# Mutating a helical minibinder against ribosome-binding factor A

The target, ribosome-binding factor A from Myxococcota (possibly a single domain of it): MRRTLDLALAEASDERLLGAWVREVLPNPDVGRLRVVVEVGPEVDPDEVLGLLNAAQGHLRAEVAGAIHRKRTPDLMFQVVPRESGAGSREP

The starting binder, 68 residues long: SPEEEIRADVELIERYLSLLPPEQRENHRRVLERILGEGDPEVAVAMLFALAFVAAFLARVEARRQRQ

Modelled complex:
Amino acid sequence: MRRTLDLALAEASDERLLGAWVREVLPNPDVGRLRVVVEVGPEVDPDEVLGLLNAAQGHLRAEVAGAIHRKRTPDLMFQVVPRESGAGSREP
Amino acid sequence: SPEEEIRADVELIERYLSLLPPEQRENHRRVLERILGEGDPEVAVAMLFALAFVAAFLARVEARRQRQ
């Protein structure tokens, strides 16, 4: 049987996911298709977070669309990037 | 209307953000303000949906963390 989003989240470290945040949202190229750039901490595997976000799109997308009573929603293309470790502690 | 859609999206986003730790809430509030600064309401509505999705995703992560 295939795992659900809840099972996938249970296998991921919740501590690592807490550092994730939306860096920006861009039309790509228009409002029907958006690139969503999510930044994660240095200890997080971007491919793991990307997989979790994509796994969430079936269930969570329907939940969000239903909450705002919207029939049409844009396609979301996630790009997960690591946080720049800007030379560690060189900048005060 | 786009204005009504924007209000609904913002209300949903704020509900999800209230479930997050303060730093996460502030980071995403800045993104929200940037999106609301878009001149085209149809662009803003689309971007708000993306933010609502990620906010909901992170709220589920936080809720699971608190239960463990």

The site spans helices and strands of the target. The binder's third helix lies across a hydrophobic surface that includes target Val22, Val25, Leu60, Leu76 and Phe78. Its second helix meets the strand carrying target Trp21, and its first reaches target Ile68 and Arg70.

All structures and outcomes here are computed predictions, untested by experiment. Each mutant is built from and compared with the parent, meaning the best design so far.

## L12V/N27D

What does L12V/N27D do to the starting design? The modelled interaction stays about the same, and the parent is kept. In helix 1, the smaller Val12 still reaches target Ala67 and Ile68. In helix 2, Asp27 rests against target Trp21 as the similarly shaped asparagine does. Both positions keep their partners, which fits the outcome.

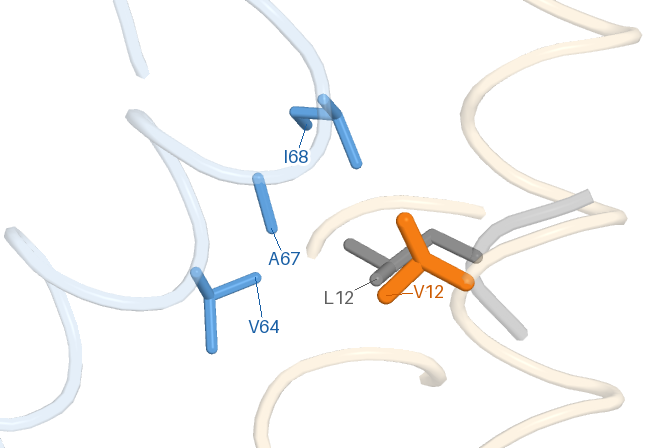
L12V beside target Val64, Ala67 and Ile68, with the old side chain in gray, the new one in orange and target residues in blue. Here and below, any dashes link polar atoms that lie close in one sampled model; the description keeps to bonds found in a majority of the models.

## D9M/R64M

How does the binder respond when D9M/R64M replaces two charges with methionine? Predicted strength hardly moves, so neither mutation is retained. Binder position 9 trades a salt bridge with target Arg70 for packing against target Ile68, while binder Glu5 takes up a bridge to that arginine. In helix 3, Met64 loses a hydrogen bond to the backbone of target Leu9 but touches that residue and target Asp6. The gains may offset the losses.

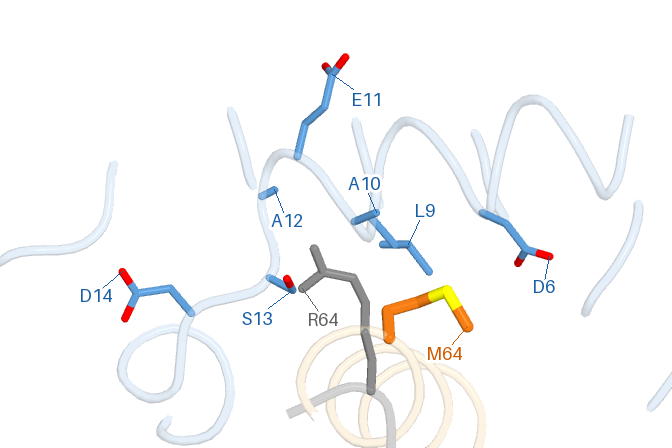
R64M with target Asp6 and the stretch from Leu9 to Asp14.

## D9L

What about D9L alone? Again the modelled interaction is essentially unchanged, and the parent stands. Binder Leu9 gives up the bridge to target Arg70 and leans on target Ile68. With both a charged and a nonpolar neighbor available, this position seems able to use either.

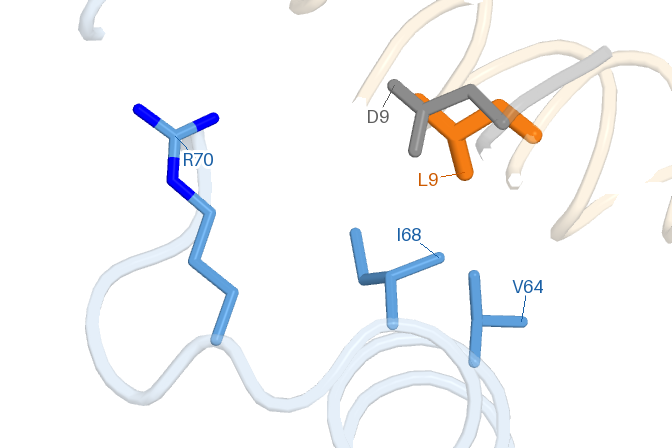
D9L near target Val64, Ile68 and Arg70.

## N27H

Does N27H make a difference in helix 2? It strengthens the modelled interaction, and this mutant becomes the parent. Binder His27 keeps the contact with target Trp21 and adds a hydrogen bond to the backbone of target Val22. Binder Glu23 also meets the tryptophan, although binder Val31 leaves target Val22. Histidine probably suits this spot because its ring can lie against an aromatic neighbor while reaching a backbone group that neither asparagine nor aspartate engages.

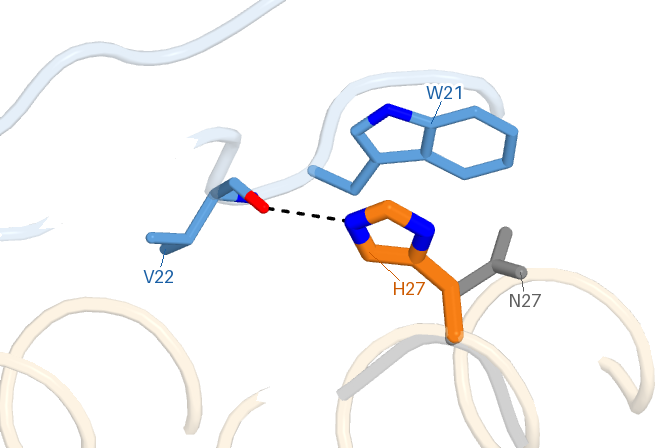
N27H next to target Trp21 and Val22.

## F53T/R65Y

What follows from F53T/R65Y in helix 3? The modelled interaction gets far weaker, and the mutant is dropped. Binder Phe53 sits among target Ala56, Gln57, Leu60, Arg61, Leu76 and Phe78, whereas threonine reaches only target Leu60 and Val64. The binder shifts, and its Gln24 loses hydrogen bonds to the backbone of target Leu18 and Ala20. Binder Tyr65 touches target Leu18 just as arginine does, so an underfilled pocket is the likelier cause, though the mutations are not tested separately.

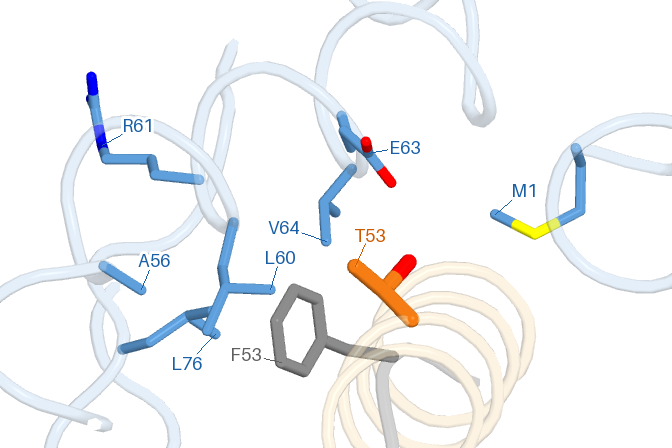
F53T among target residues including Leu60, Arg61, Val64 and Leu76.

## E5D/V61A

How does E5D/V61A, which shortens two side chains, compare with the parent? Its modelled interaction is stronger, so both mutations carry forward. In helix 1, Glu5 only grazes target Arg70, but Asp5 packs against it and forms a salt bridge. In helix 3, Ala61 keeps target Leu17 and adds target Asp14, which also gains a bridge from binder Arg64. Aspartate may place its charge better, and alanine may let the helix end settle closer. Either or both could account for the gain.

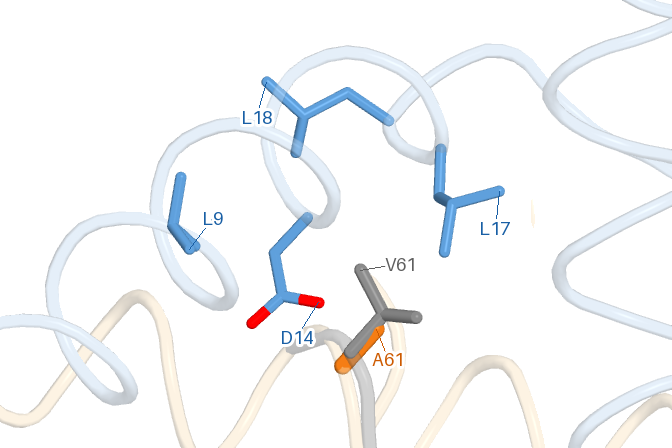
V61A with target Leu9, Asp14, Leu17 and Leu18.

## A46I/F53W

What happens when A46I/F53W enlarges two side chains in helix 3? The modelled interaction weakens, and the parent is unchanged. Binder Ile46 keeps target Leu34 and exchanges target Val31 for Pro74. Binder Trp53 retains every partner of phenylalanine, adds target Leu53 and hydrogen bonds to the backbone of target Gln57. These contacts do not explain the loss. Crowding at either position is possible, and more contacts need not mean a better fit.

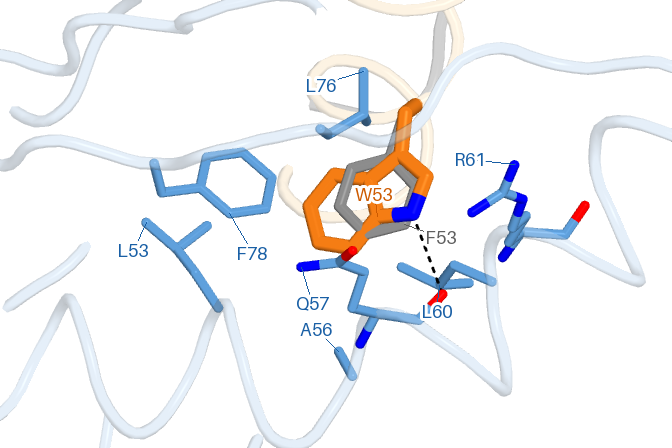
F53W surrounded by target Leu53, Ala56, Gln57, Leu60, Arg61, Leu76 and Phe78.

## D9L/M47E

Where does D9L/M47E leave the design? It is about level with the parent in predicted strength and is not adopted. Binder Leu9 again swaps target Arg70 for Ile68. In helix 3, Glu47 keeps methionine's contact with target Val25 but loses target Pro27. The nonpolar stem of glutamate may supply enough packing here.

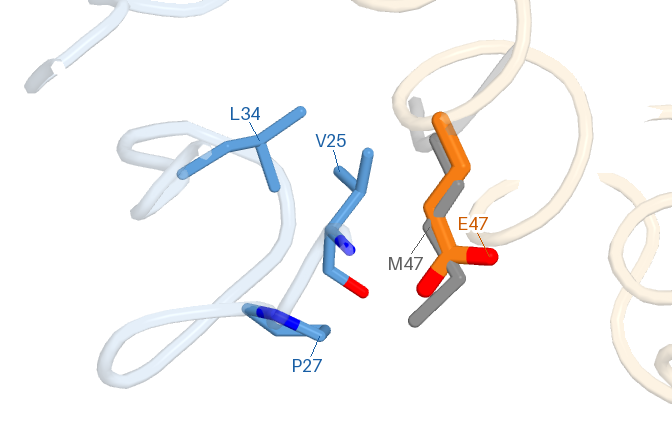
M47E beside target Val25, Pro27 and Leu34.

## P2D

Does P2D, at the start of helix 1, matter? The modelled interaction holds steady, and the parent stays. Neither proline nor aspartate makes a lasting contact with the target here, so little effect is expected.

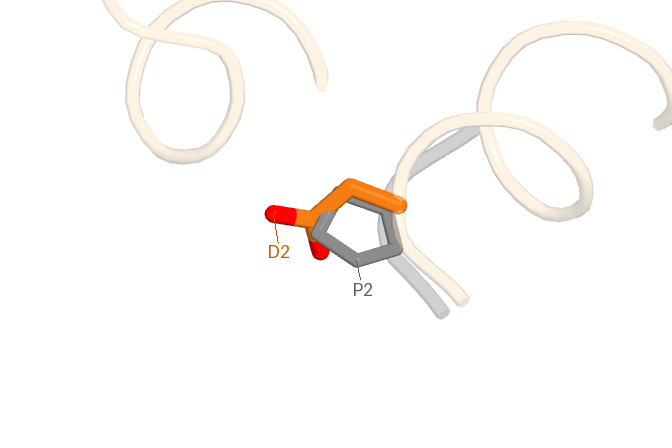
P2D, with no target residue close enough to draw.

## Q24R/R34H

What is the effect of Q24R/R34H in helix 2? A much weaker modelled interaction rules this mutant out. Like glutamine, binder Arg24 hydrogen bonds to the backbone of target Leu17, Leu18 and Ala20. Binder His34 loses only a glancing contact with target Arg23. These changes, and small packing shifts elsewhere, do not account for so large a drop, and neither mutation can be singled out.

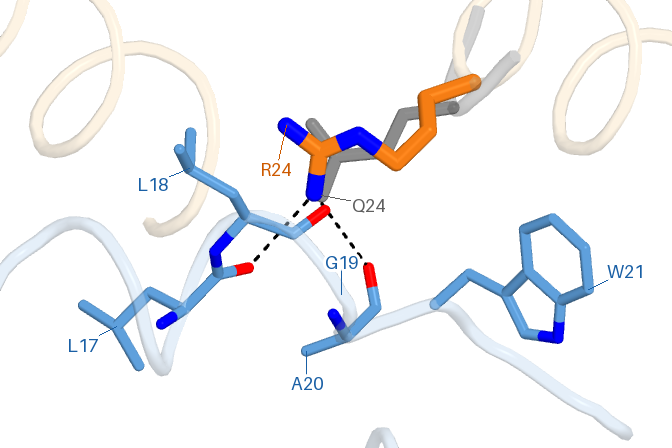
Q24R alongside target Leu17 through Trp21.

## R60L

How does R60L fare in helix 3? The modelled interaction gets weaker, so arginine stays. The new leucine still touches target Leu60 but cannot form the salt bridge to target Glu63. One turn along, binder Arg64 also loses its bridge to target Asp14. Packing alone apparently cannot replace these polar contacts.

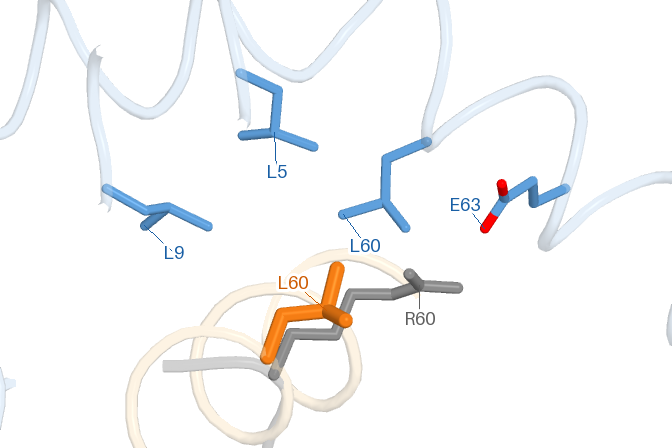
R60L near target Leu5, Leu9, Leu60 and Glu63.

## R60V/R64G

And if R60V/R64G replaces both arginines? This also weakens the modelled interaction and is set aside. Binder Val60 contacts target Leu5 and Leu9 in place of target Leu60 and Glu63. Binder Gly64 loses the bridge to target Asp14 and scarcely reaches it. Glycine may also loosen the helix, but R60L suggests that losing the polar side chain at position 60 could be enough.

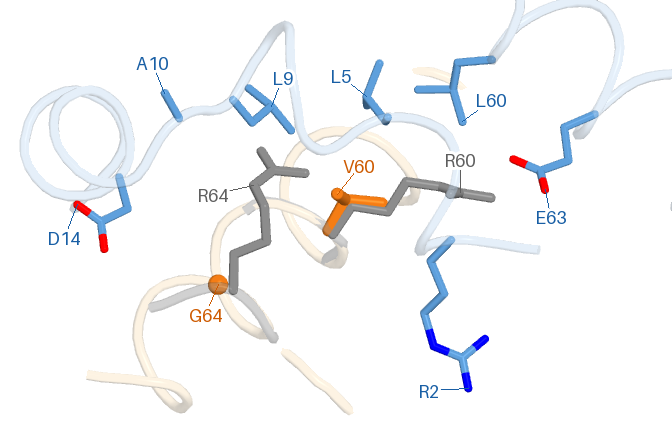
R60V/R64G with target residues including Leu5, Leu9, Asp14, Leu60 and Glu63.

## V43M/F53L

What comes of V43M/F53L, two hydrophobic exchanges in helix 3? The modelled interaction grows stronger, giving a new parent. Binder Met43 extends beyond target Val31 to target Pro27 and Asp30. Binder Leu53 touches less than phenylalanine does but holds target Leu60, Arg61 and Leu76. Elsewhere, binder Tyr16 gains a hydrogen bond to target Glu63, and binder Ala50 and Leu51 meet target Leu76 and Val22, respectively. Leucine may let the helix seat better, though the gain could equally come from methionine's reach.

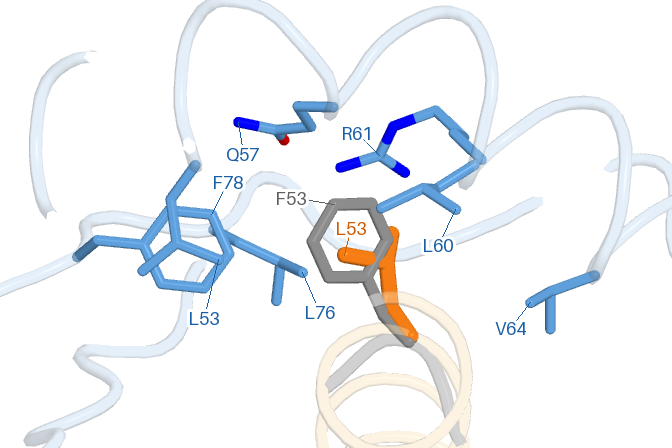
F53L among target residues including Leu60, Arg61, Leu76 and Phe78.

## R60H

What does R60H change? Very little in predicted strength, and the parent keeps its arginine. Binder His60 replaces the salt bridge to target Glu63 with a hydrogen bond, and rests against that residue and target Leu5. Set beside the leucine and valine mutants, this suggests that a polar link to the glutamate matters more than a full positive charge.

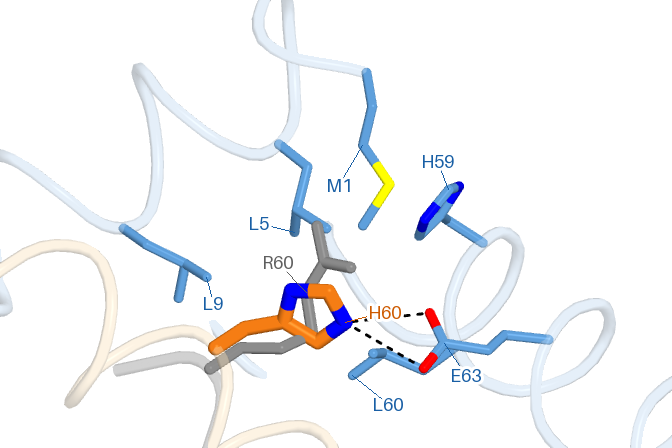
R60H with target residues including Leu5, His59, Leu60 and Glu63.

## M47E/E62A

How does M47E/E62A turn out? It yields a weaker modelled interaction and is discarded. Binder Glu47 touches target Val25 as methionine does, and binder Ala62 loses only a faint contact with target Leu18, so the contacts offer little explanation. The earlier tolerance of M47E points toward E62A, but that comparison involves another parent and another accompanying mutation.

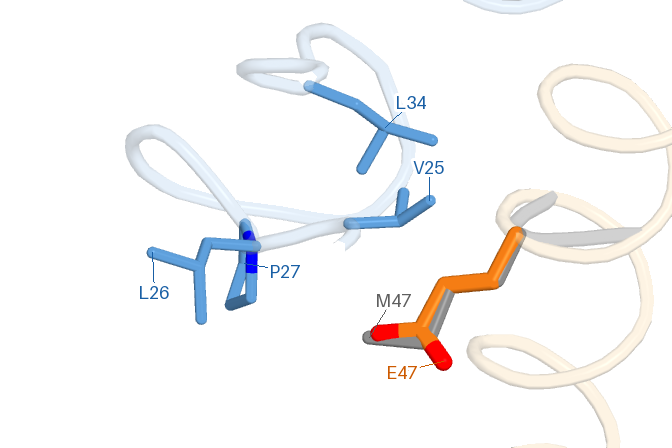
M47E near target Val25, Leu26, Pro27 and Leu34.

## D9Y/E62V

What results from D9Y/E62V? The modelled interaction comes out weaker, and the parent remains. Binder Tyr9 lies against target Ile68 and Arg70 without aspartate's salt bridge, while binder Val62, like glutamate, only brushes target Leu18. Other mutants lose that bridge without penalty, so tyrosine's bulk or the loss of binder Glu62 is more suspect. The glutamate might support helix 3 through the binder's nearby arginines, but no mutant isolates it.

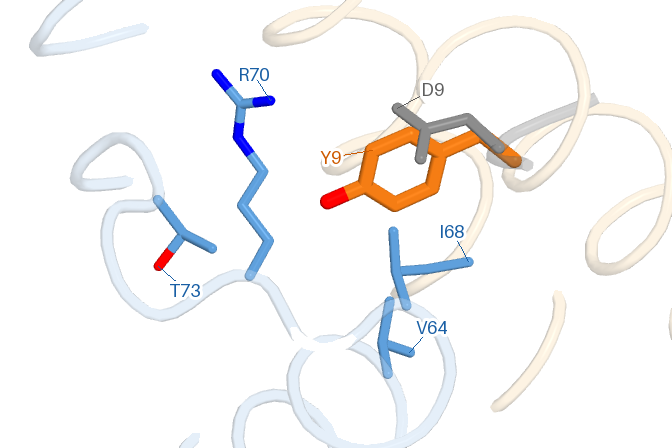
D9Y beside target Val64, Ile68, Arg70 and Thr73.

## E5D/N27H/V43M/F53L/V61A

The best design carries these five mutations. Its modelled interaction is far stronger than that of the starting binder, and its interface is predicted with confidence.

Its sequence: SPEEDIRADVELIERYLSLLPPEQREHHRRVLERILGEGDPEMAVAMLFALALVAAFLARAEARRQRQ

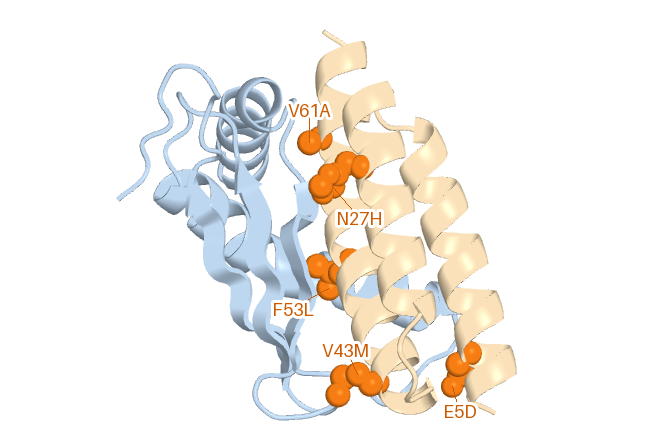
The whole final complex, with the target in pale blue, the binder in pale orange and the side chains changed by E5D/N27H/V43M/F53L/V61A as orange spheres.

## What this target wants from a binder

The predictions favor a hydrophobic face on helix 3, where binder Phe49, Leu53, Val54 and Phe57 cover the target's nonpolar center. The best combination has leucine at binder position 53, a long methionine at 43 and a small alanine at 61, although each arrives with a second mutation.

Around that core, they favor well-placed polar groups. Binder Gln24, His27 and His28 hydrogen bond to the target backbone, with His27 the one gain traced to a single mutation. Binder position 60 does best with a hydrogen bond donor for target Glu63, either arginine or histidine. Binder Asp5 and Asp9 pair with target Arg70, though position 9 also accepts leucine or methionine.

The predictions argue against purely nonpolar side chains at binder position 60. On the less certain evidence of paired mutations, they also discourage a small polar or very bulky residue at 53, replacing Glu62, and combining Q24R with R34H.